# Antibody recognition of an Enterobacterales helix-turn-helix regulator

The target is a helix-turn-helix transcriptional regulator from Enterobacterales, and the sequence shown may be only one domain of it. Proteins of this family typically use the helix-turn-helix motif to bind DNA.

Target sequence: MKISEKLRAIRKAEGLTQKKFCELSGLALSSLKNYEGGHKEPGLQIVKQVVNTPLFKKYTLWIMTDEIAPESGQISPVVAHSGPEETTSSHSGRKTG

The binder is an antibody Fv, made of a heavy-chain and a light-chain variable domain. Residues are numbered sequentially along each chain shown, so the numbers do not follow an antibody numbering scheme.

Starting design: VH: EVQLQQSGAELVKPGASVKLSCTASGFTSYLIILHWVKQRPEKGLEWIGRIAIVLGLIKYDPKFQDKATITADTSSNTAYLQLSSLTSEDTAVYYCAGKEGMRFAYWGQGTTLTVSS VL: DIQMTQSPASLSASVGETVTITCRASGNIAGLLAWYQQKQGKSPQLLVYNANILADGVPSRFSGSGSGTQYSLKINSLQPEDFGSYYCQHNYYLPYTFGGGTKLEIK

Predicted starting complex, target first:
């Protein structure tokens, strides 16, 4: 999945307009329109700016690695819509050597 | 168009080490993540770990943490799986796989490792 | 860790029949389940992701369903090329785990 598609998925999962997404993240609206329109791909500086936004920080792991860690508060746009209900004790969360 | 090309079959002795490779091409994102998956004959598939090549971020299943070492060469988009202290339980086909979102859309051809005295 | 329990382990059916393979997760995986087909001597191939979305080029006789901890793969109108092994796999959190597999044999 392209980075631009990931940003759009996050925006839609949070129920935000492009304008509001930019207001929160500090991105220029023209830049976001170019990303979502497929005209340009965001670089790592843009990704860093987005994930340093408090509302979007929970997507950092997913943007970078396509992974989630719900017990650590890291989710994807799909999991955000599935509800944040805690998973009962089936997850150890502990690394065993 | 995405392709994962793996190194050739290996025949090795118990106690040795081996290093398998997987070279990625055709990805549209610079954030390439390559995963390693083990399959023993008539057994299920086991996820070993992954590396985010450019970022150098590595994760292992705890079962493989002391067996496997994953590395990469960013300039060639190549991931490596090194297996140490080989036993007959390491005899398997090893796959390299690439994710597209939350799914393994891309698979290498597999590398057969045979550990035999 | 989430464990995937897949059934049946083997299945024999005739061309034209409809078969269902099931997969149960030991914990909620929020629909983040994939199905793979593996022909003998070949790499796994993605069939279904996110429980119910067909991968590109997969025939519509394949369908996935389920939520929470319970998932199914249905193959309608079984064809000769459908024999092989099938695996479920969750993409929820690390480590990823696979079901034990289902070997589908066509009579």
């Amino acid at each position: 999945m392209k980075i631009s598609e990931k940003l759009r998925a996050i925006r839609k999962a949070e129920g935000l307009t492009q304008k509001k997404f930019c207001e929160l993240s500090g991105l220029a609206l023209s830049s976001l329109k170019n990303y979502e329109g497929g005209h340009k791909e965001p670089g790592l500086q843009i990704v860093k700016q987005v994930v340093n936004t408090p509302l979007f920080k929970k997507y950092t792991l997913w943007i970078m690695t396509d992974e989630i860690a719900p017990e650590s508060g890291q989710i994807s746009p799909v999991v955000a819509h599935s509800g944040p209900e805690e998973t009962t004790s089936s997850h150890s969360g502990r690394k065993t050597g | 168009e995405v392709q994962l090309q793996q190194s050739g079959a290996e025949l090795v002795k118990p106690g040795a080490s081996v290093k398998l490779s997987c070279t990625a091409s055709g990805f549209t994102s610079y954030l390439i993540i390559l995963h390693w998956v083990k399959q023993r004959p008539e057994k299920g598939l086991e996820w070993i770990g992954r590396i985010a090549i450019v970022l150098g971020l590595i994760k292992y299943d705890p079962k493989f943490q002391d067996k496997a070492t994953i590395t990469a060469d960013t300039s060639s988009n190549t991931a490596y799986l090194q297996l140490s202290s080989l036993t007959s339980e390491d005899t398997a086909v090893y796959y390299c796989a690439g994710k597209e979102g939350m799914r393994f859309a891309y698979w290498g051809q597999g590398t057969t490792l045979t550990v035999s005295s | 860790d989430i464990q995937m329990t897949q059934s049946p382990a083997s299945l024999s059916a005739s061309v034209g029949e409809t078969v269902t393979i099931t997969c149960r997760a030991s914990g909620n995986i929020a629909g983040l389940l994939a199905w793979y087909q593996q022909k003998q001597g070949k790499s796994p191939q993605l069939l279904v992701y996110n429980a119910n979305i067909l991968a590109d080029g997969v025939p519509s006789r394949f369908s996935g369903s389920g939520s929470g901890t319970q998932y199914s793969l249905k193959i309608n109108s079984l064809q000769p090329e459908d024999f092989g092994s099938y695996y479920c796999q969750h993409n929820y959190y690390l480590p990823y785990t696979f079901g034990g597999g289902t070997k589908l044999e066509i009579k």

Both the structures and the binding outcomes on this page are computed: the outcomes were read from how well the predicted interfaces scored, and nothing was measured.

## The target site

The site combines a greasy surface with an acidic edge. The target's I3, L44, V47 and M64 supply much of the greasy part, with the P42–G43 loop alongside. Next to them, the chain runs from W62 through T65 into a loop holding D66, E67, I68, P70 and E71, where the negative charges sit. The target's first residues, M1 and K2, also lie at the site.

The starting design served as the first "best design so far". Each mutant was built on the best design at that point and compared with it.

## Heavy-chain CDR-H1 and CDR-H2

The first mutant carried the heavy-chain change Y30L. Y30 sits in CDR-H1, where its ring lay against the target's I3, G43 and L44 and its side chain hydrogen-bonded to the backbone of P42 and L44. Carrying Y30L, the binder was predicted to form a much weaker interaction with the target than the best design so far, which stayed unchanged. The position of L30 could not be modelled with confidence. Leucine is greasy but has no hydroxyl group, so the likely cost was the hydrogen bonding that tyrosine had provided.

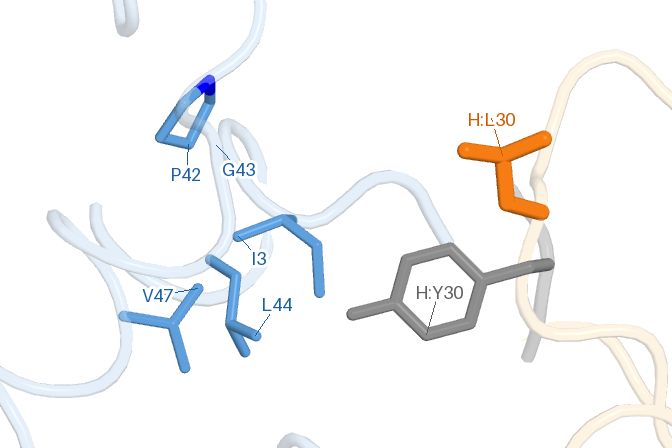
Close-up of heavy-chain Y30L, with the old side chain in gray, the new one in orange and the target's I3, P42, G43, L44 and V47 in blue. In every panel, a dashed line is a polar contact in that particular model; the text counts only contacts that most of the models share.

The next mutant combined two heavy-chain changes, L55Q in CDR-H2 and E100M in CDR-H3. L55 had rested against the target's M64, while E100 only grazed M1. The pair was predicted to weaken affinity for the target severely, and neither change was kept. Neither new side chain could be placed reliably. Polar glutamine may suit the greasy surface near M64 poorly, but the mutant does not show how the loss divides between the two changes.

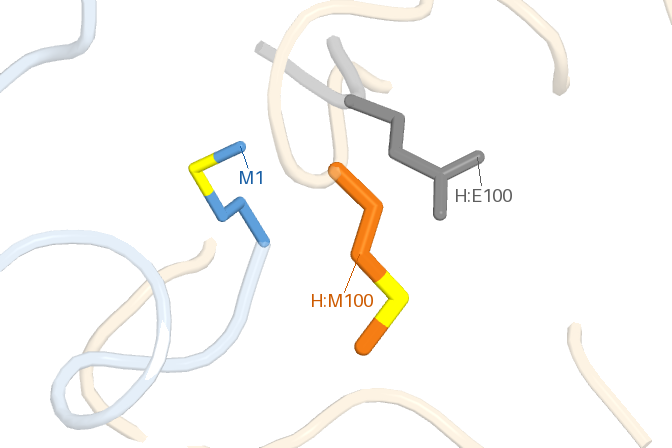
Close-up of heavy-chain E100M near the target's M1, with the variant laid onto the earlier design's pose.

Heavy-chain L57G, also in CDR-H2, replaced a leucine that made only slight contact with the target's T65. With L57G, the binder was predicted to bind the target less avidly, a plain loss, so L57 remained. The model gave no dependable placement for G57. The old contact was too small to explain the result; glycine's extra flexibility may have loosened the loop.

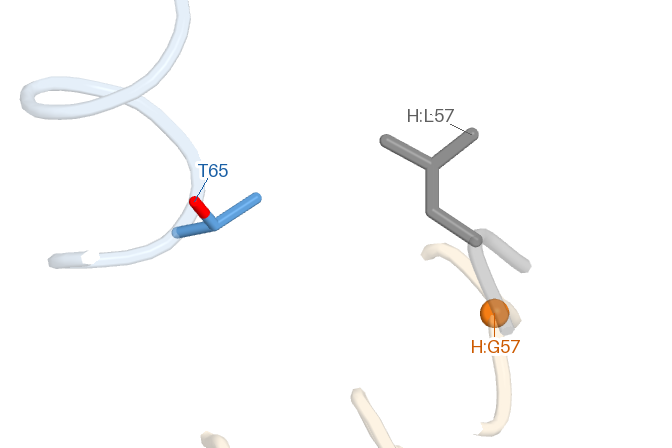
Close-up of heavy-chain L57G and the target's T65.

Heavy-chain Y30N put asparagine where Y30 touched I3, G43 and L44 and reached the backbone of P42 and L44. Our model estimated that Y30N greatly diminished binding, and the best design so far kept its tyrosine. The new residue's position was again uncertain. Asparagine is polar and can form hydrogen bonds, but it is smaller and has no aromatic ring, so it probably could not cover the same greasy surface.

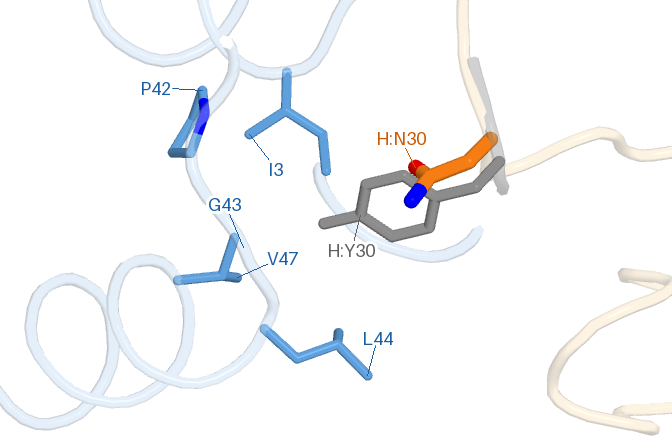
Close-up of heavy-chain Y30N, with the target's I3, P42, G43, L44 and V47.

Two neighbouring CDR-H1 changes, S29T and L31P, came together in the next heavy-chain mutant. S29 had brushed M1 and I3, and L31 had nestled against I3 and M64. Taken together, they were predicted to leave the variant binding far less tightly than the best design so far, and both were dropped. The modelled interface was too uncertain to show what T29 or P31 touched. Proline restricts the backbone and may have disturbed the loop, though the part played by S29T is unknown.

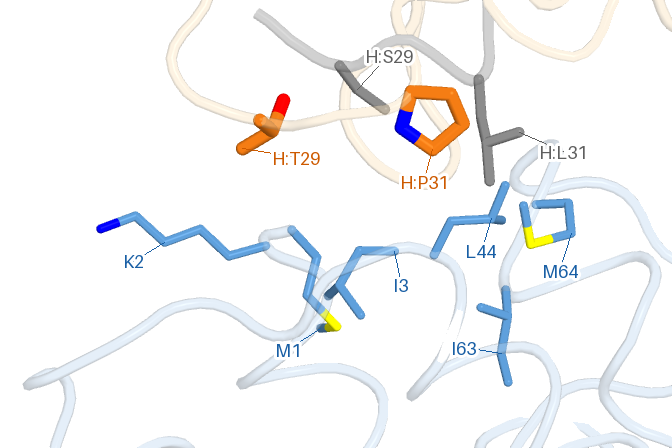
Close-up of heavy-chain S29T and L31P, with the target's M1, K2, I3, L44, I63 and M64.

## Heavy-chain CDR-H3 and its CDR-H1 neighbours

Heavy-chain G101N changed a CDR-H3 glycine that had made only light contact with the target's M1 and D66. The predicted binding outcome for G101N, with the best design so far as the point of comparison, was a large gain. The change was carried forward, making this the new best design so far. N101 now sat against M1, and its backbone hydrogen-bonded to D66. The pose also shifted: heavy-chain K99 formed a salt bridge with D66, while M102 touched D66 and hydrogen-bonded to it through its own backbone. Asparagine has a side chain to offer M1 where glycine has none, but the wider rearrangement around D66 probably mattered too.

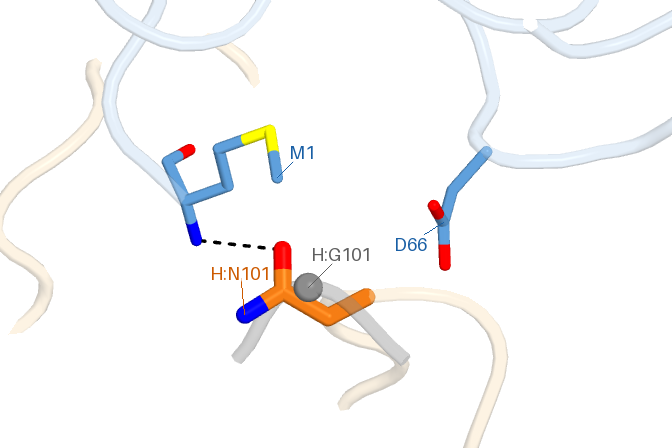
Close-up of heavy-chain G101N, with the target's M1 and D66.

Heavy-chain L31Y replaced the CDR-H1 leucine that lay against I3 and M64. Carrying L31Y, the binder was predicted to form a far weaker interaction than the best design so far, and L31 was retained. Y31 still touched I3 but no longer M64. Next to it, Y30 lost its contact with I3 and its hydrogen bonds to the backbone of P42 and G43. The larger ring probably crowded Y30 out of its place.

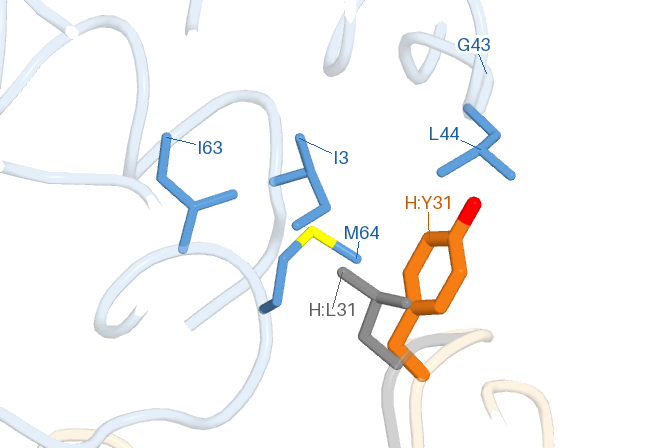
Close-up of heavy-chain L31Y, with the target's I3, G43, L44, I63 and M64.

Heavy-chain Y30E and I33T were then tested together, both in CDR-H1. By this stage Y30 lay against I3, G43 and L44 and hydrogen-bonded to the backbone of P42, G43 and L44, while I33 rested on T65. The pair was predicted to weaken affinity for the target, a plain loss, and the best design so far was unchanged. E30 made no lasting contact, and T33 only skimmed M64, T65 and E67. Heavy-chain R50 also lost its contact with T65, and K99 its salt bridge with D66. A charged glutamate is a poor match for I3 and L44, but the pair leaves the share of each change open.

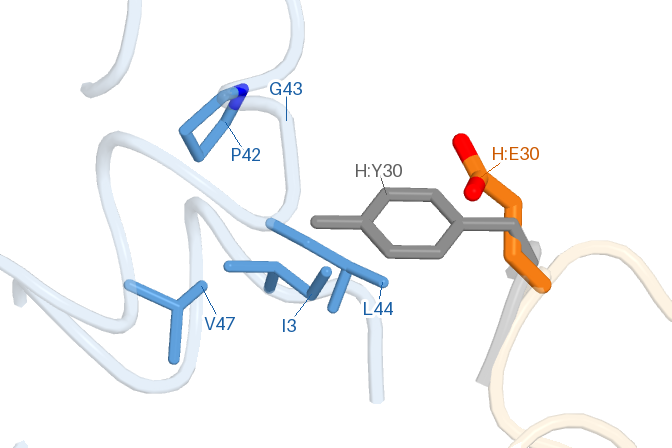
Close-up of heavy-chain Y30E, with the target's I3, P42, G43, L44 and V47.

Heavy-chain M102K altered the CDR-H3 methionine that touched D66 and I68 and whose backbone hydrogen-bonded to D66. With M102K, the binder was predicted to bind the target far less avidly, and M102 stayed. K102 could not be located with confidence. Lysine's charge might look suited to nearby D66, but it is a poor substitute for methionine's greasy side chain beside I68, which may explain the loss.

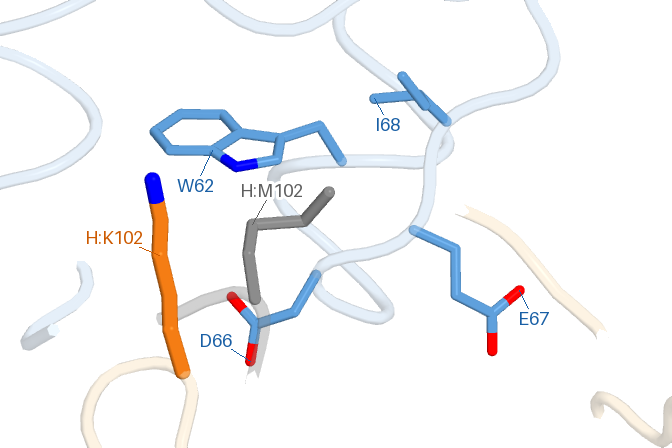
Close-up of heavy-chain M102K, with the target's W62, D66, E67 and I68.

## From heavy-chain CDR-H2 to the light chain

The next mutant joined heavy-chain L55H in CDR-H2 with light-chain Y96R in CDR-L3. L55 lay against the target's L44 and M64, and Y96 lightly touched D66 and E67. Our model estimated that the two changes together strongly diminished binding, and neither was adopted. The contacts of both new residues remained unresolved. Histidine is more polar than leucine and may fit the greasy surface less well, but this mutant cannot separate that effect from the light-chain change.

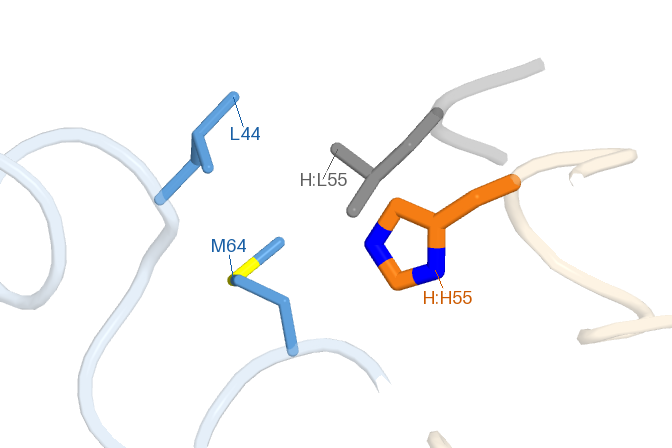
Close-up of heavy-chain L55H, with the target's L44 and M64.

Heavy-chain L31G removed the side chain that met I3 and M64 in CDR-H1. Taken alone, the L31G variant was predicted to bind the target far less tightly than the best design so far, which kept its leucine. G31 held no stable contact, and heavy-chain L55 also lost its contact with L44. Glycine has no side chain with which to cover this greasy surface, the most likely reason for the drop.

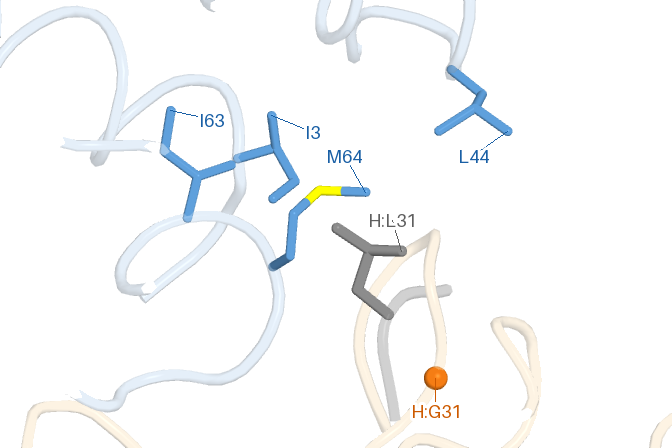
Close-up of heavy-chain L31G, with the target's I3, L44, I63 and M64.

Two light-chain changes followed in one mutant: A30G in CDR-L1 and Y93R in CDR-L3. A30 had no stable contact with the target, while Y93 made slight contact with I68, P70 and E71. The predicted binding outcome for the pair, measured against the best design so far, was a gain, and both changes were carried forward into a new best. G30 still made no stable contact. R93 lay along E71 and formed a salt bridge with it, while light-chain Y92 lost its contact with I68. The opposite charges of R93 and E71 offer a plausible reason, but the pair does not prove that Y93R produced the gain.

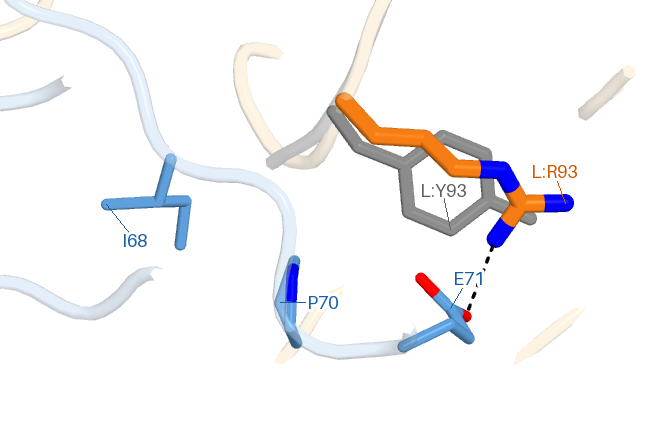
Close-up of light-chain Y93R, with the target's I68, P70 and E71.

## The acidic edge and heavy-chain position 33

Heavy-chain K99W replaced a CDR-H3 lysine whose side chain hydrogen-bonded to the backbone of D66 and formed a salt bridge with the same residue. Carrying K99W, the binder was predicted to form a weaker interaction than the best design so far, a plain loss, so K99 was kept. W99 still hydrogen-bonded to the D66 backbone and lay against that residue, but M102 lost its backbone hydrogen bond to D66. Tryptophan carries no positive charge to pair with the aspartate, which probably explains at least part of the loss.

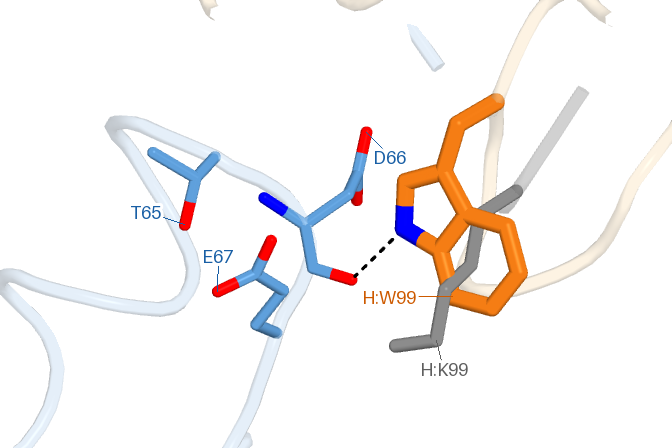
Close-up of heavy-chain K99W, with the target's T65, D66 and E67.

Heavy-chain I33N changed the CDR-H1 isoleucine that rested on T65. I33N was predicted to leave affinity for the target about as it was, and the best design so far retained I33. N33 kept the contact with T65, and its side chain hydrogen-bonded to the backbone of M64. Heavy-chain L31 also gained a contact with M64. The added polar contact may have been offset by the loss of a greasier side chain.

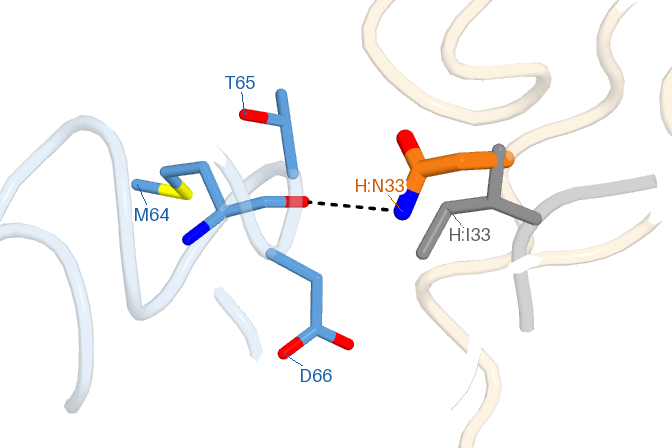
Close-up of heavy-chain I33N, with the target's M64, T65 and D66.

Light-chain R93N replaced the CDR-L3 arginine that lay along E71 and paired with its charge. With R93N, the binder was predicted to bind the target much as before, and the best design so far kept R93. N93 only brushed I68 and E71. Asparagine cannot form the salt bridge, so that interaction probably contributed little on its own.

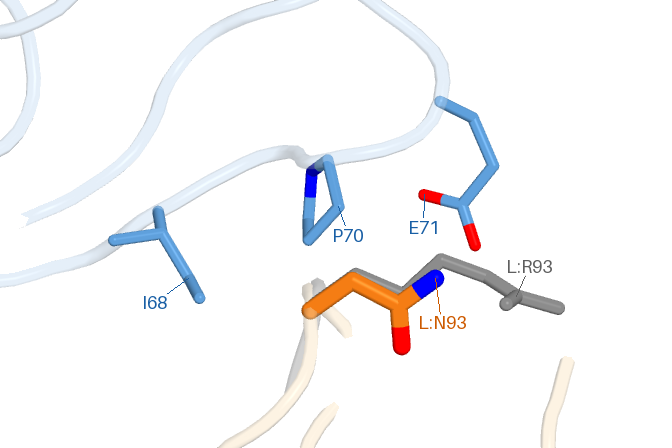
Close-up of light-chain R93N, with the target's I68, P70 and E71.

Light-chain Y96R was also tested by itself, replacing the CDR-L3 tyrosine that grazed D66 and E67. Our model estimated that Y96R greatly diminished binding, and Y96 stayed. The R96 side chain hydrogen-bonded to the backbone of D66, and heavy-chain L31 gained a contact with M64, but heavy-chain N101 lost its backbone hydrogen bond to D66. These contacts do not fully explain so large a loss. The long, charged arginine may have disturbed the neighbouring CDR-H3 arrangement.

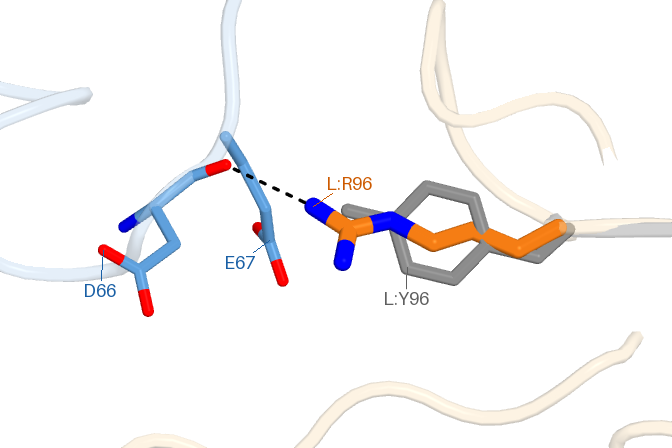
Close-up of light-chain Y96R, with the old binder laid onto the new pose and the target's D66 and E67 shown.

## Heavy-chain CDR-H1 and light-chain CDR-L2

Heavy-chain I33V exchanged the CDR-H1 isoleucine on T65 for a slightly smaller greasy residue. Taken alone, the I33V variant was predicted to bind the target more tightly than the best design so far, a plain gain, and it became the new best. V33 kept the contact with T65. Heavy-chain L31 gained a contact with M64, while R50 lost one with T65. Valine's smaller size may have eased the local fit. The L31 contact is not a sufficient explanation, because it also appeared with I33N, which brought no clear gain.

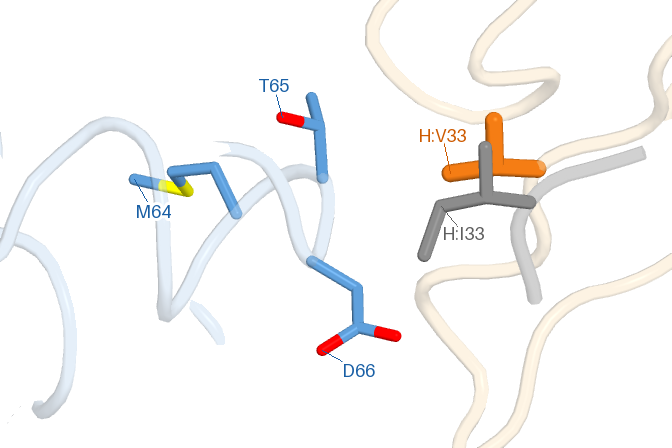
Close-up of heavy-chain I33V, with the target's M64, T65 and D66.

The last mutant combined heavy-chain L31W in CDR-H1 with light-chain N52D in CDR-L2. L31 lay against I3 and M64, while N52 lightly touched the target's H81. The predicted binding outcome for the pair, against the best design so far, was a large loss, and neither change was kept. W31 reached I3, L44, V47 and M64, but the pose shifted and Y30 lost its contacts with I3 and L44. R50 regained contact with T65, and D52 made no stable contact. The large ring probably displaced Y30, though the effect of N52D was not isolated.

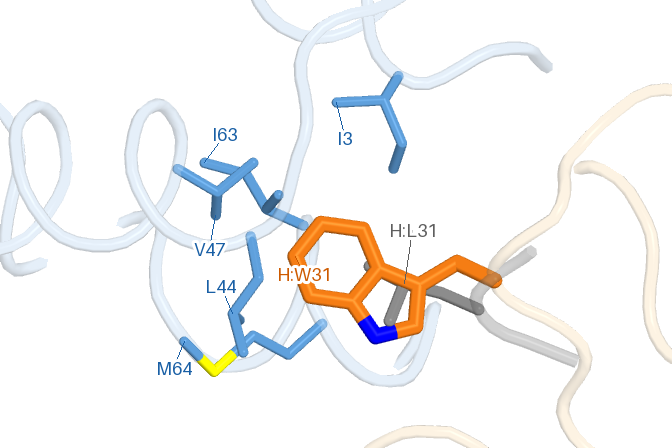
Close-up of heavy-chain L31W, with the target's I3, L44, V47, I63 and M64.

## The final complex

The overall best design carried heavy-chain I33V and G101N together with light-chain A30G and Y93R. It was predicted to bind far more strongly than the starting design, and its modelled interface was confident.

Final design: VH: EVQLQQSGAELVKPGASVKLSCTASGFTSYLIVLHWVKQRPEKGLEWIGRIAIVLGLIKYDPKFQDKATITADTSSNTAYLQLSSLTSEDTAVYYCAGKENMRFAYWGQGTTLTVSS VL: DIQMTQSPASLSASVGETVTITCRASGNIGGLLAWYQQKQGKSPQLLVYNANILADGVPSRFSGSGSGTQYSLKINSLQPEDFGSYYCQHNYRLPYTFGGGTKLEIK

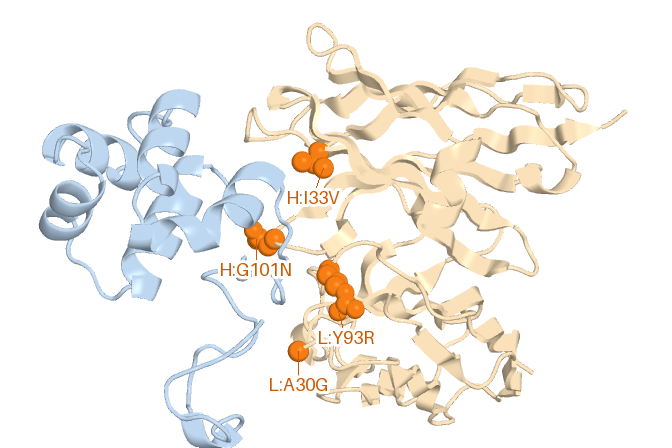
The whole final complex, with the target in pale blue, the binder in pale orange and the side chains that differ from the start shown as orange spheres.

## What this target wants from a binder

The predictions favored a heavy-chain CDR-H1 that covers the greasy surface around I3, L44 and M64 without crowding. Position 30 called for tyrosine, which combines an aromatic ring with hydrogen bonding; leucine and asparagine each fell far short, and glutamate failed alongside I33T. Position 31 favored leucine. Glycine gave too little and tyrosine appeared too large, while proline and tryptophan also did badly, each with a second change. More contact was not enough if it displaced Y30.

Position 33 was more tolerant. Valine was predicted to be best, isoleucine and asparagine were about equal, and threonine was tested only beside Y30E. In CDR-H2, L57 was worth keeping. L55 looked valuable against L44 and M64, but its polar replacements were tested only with other changes. R50 formed a salt bridge with E67 in the final model, although no mutant tested its importance.

In CDR-H3, the predictions favored lysine at 99 facing D66, asparagine at 101 beside M1 and D66, and greasy methionine at 102 near D66 and I68. The acidic edge did not reward positive charge everywhere: M102K and light-chain Y96R were both predicted to be costly. Light-chain Y96 should therefore be kept. Light-chain position 93 was more forgiving, since arginine and asparagine were predicted to perform about equally, and the gain that arrived with Y93R and A30G cannot be assigned to either change.

The overall advice is to preserve the fit of Y30 and L31, place positive charge selectively, and avoid bulk, flexibility or charge that disturbs neighbouring contacts.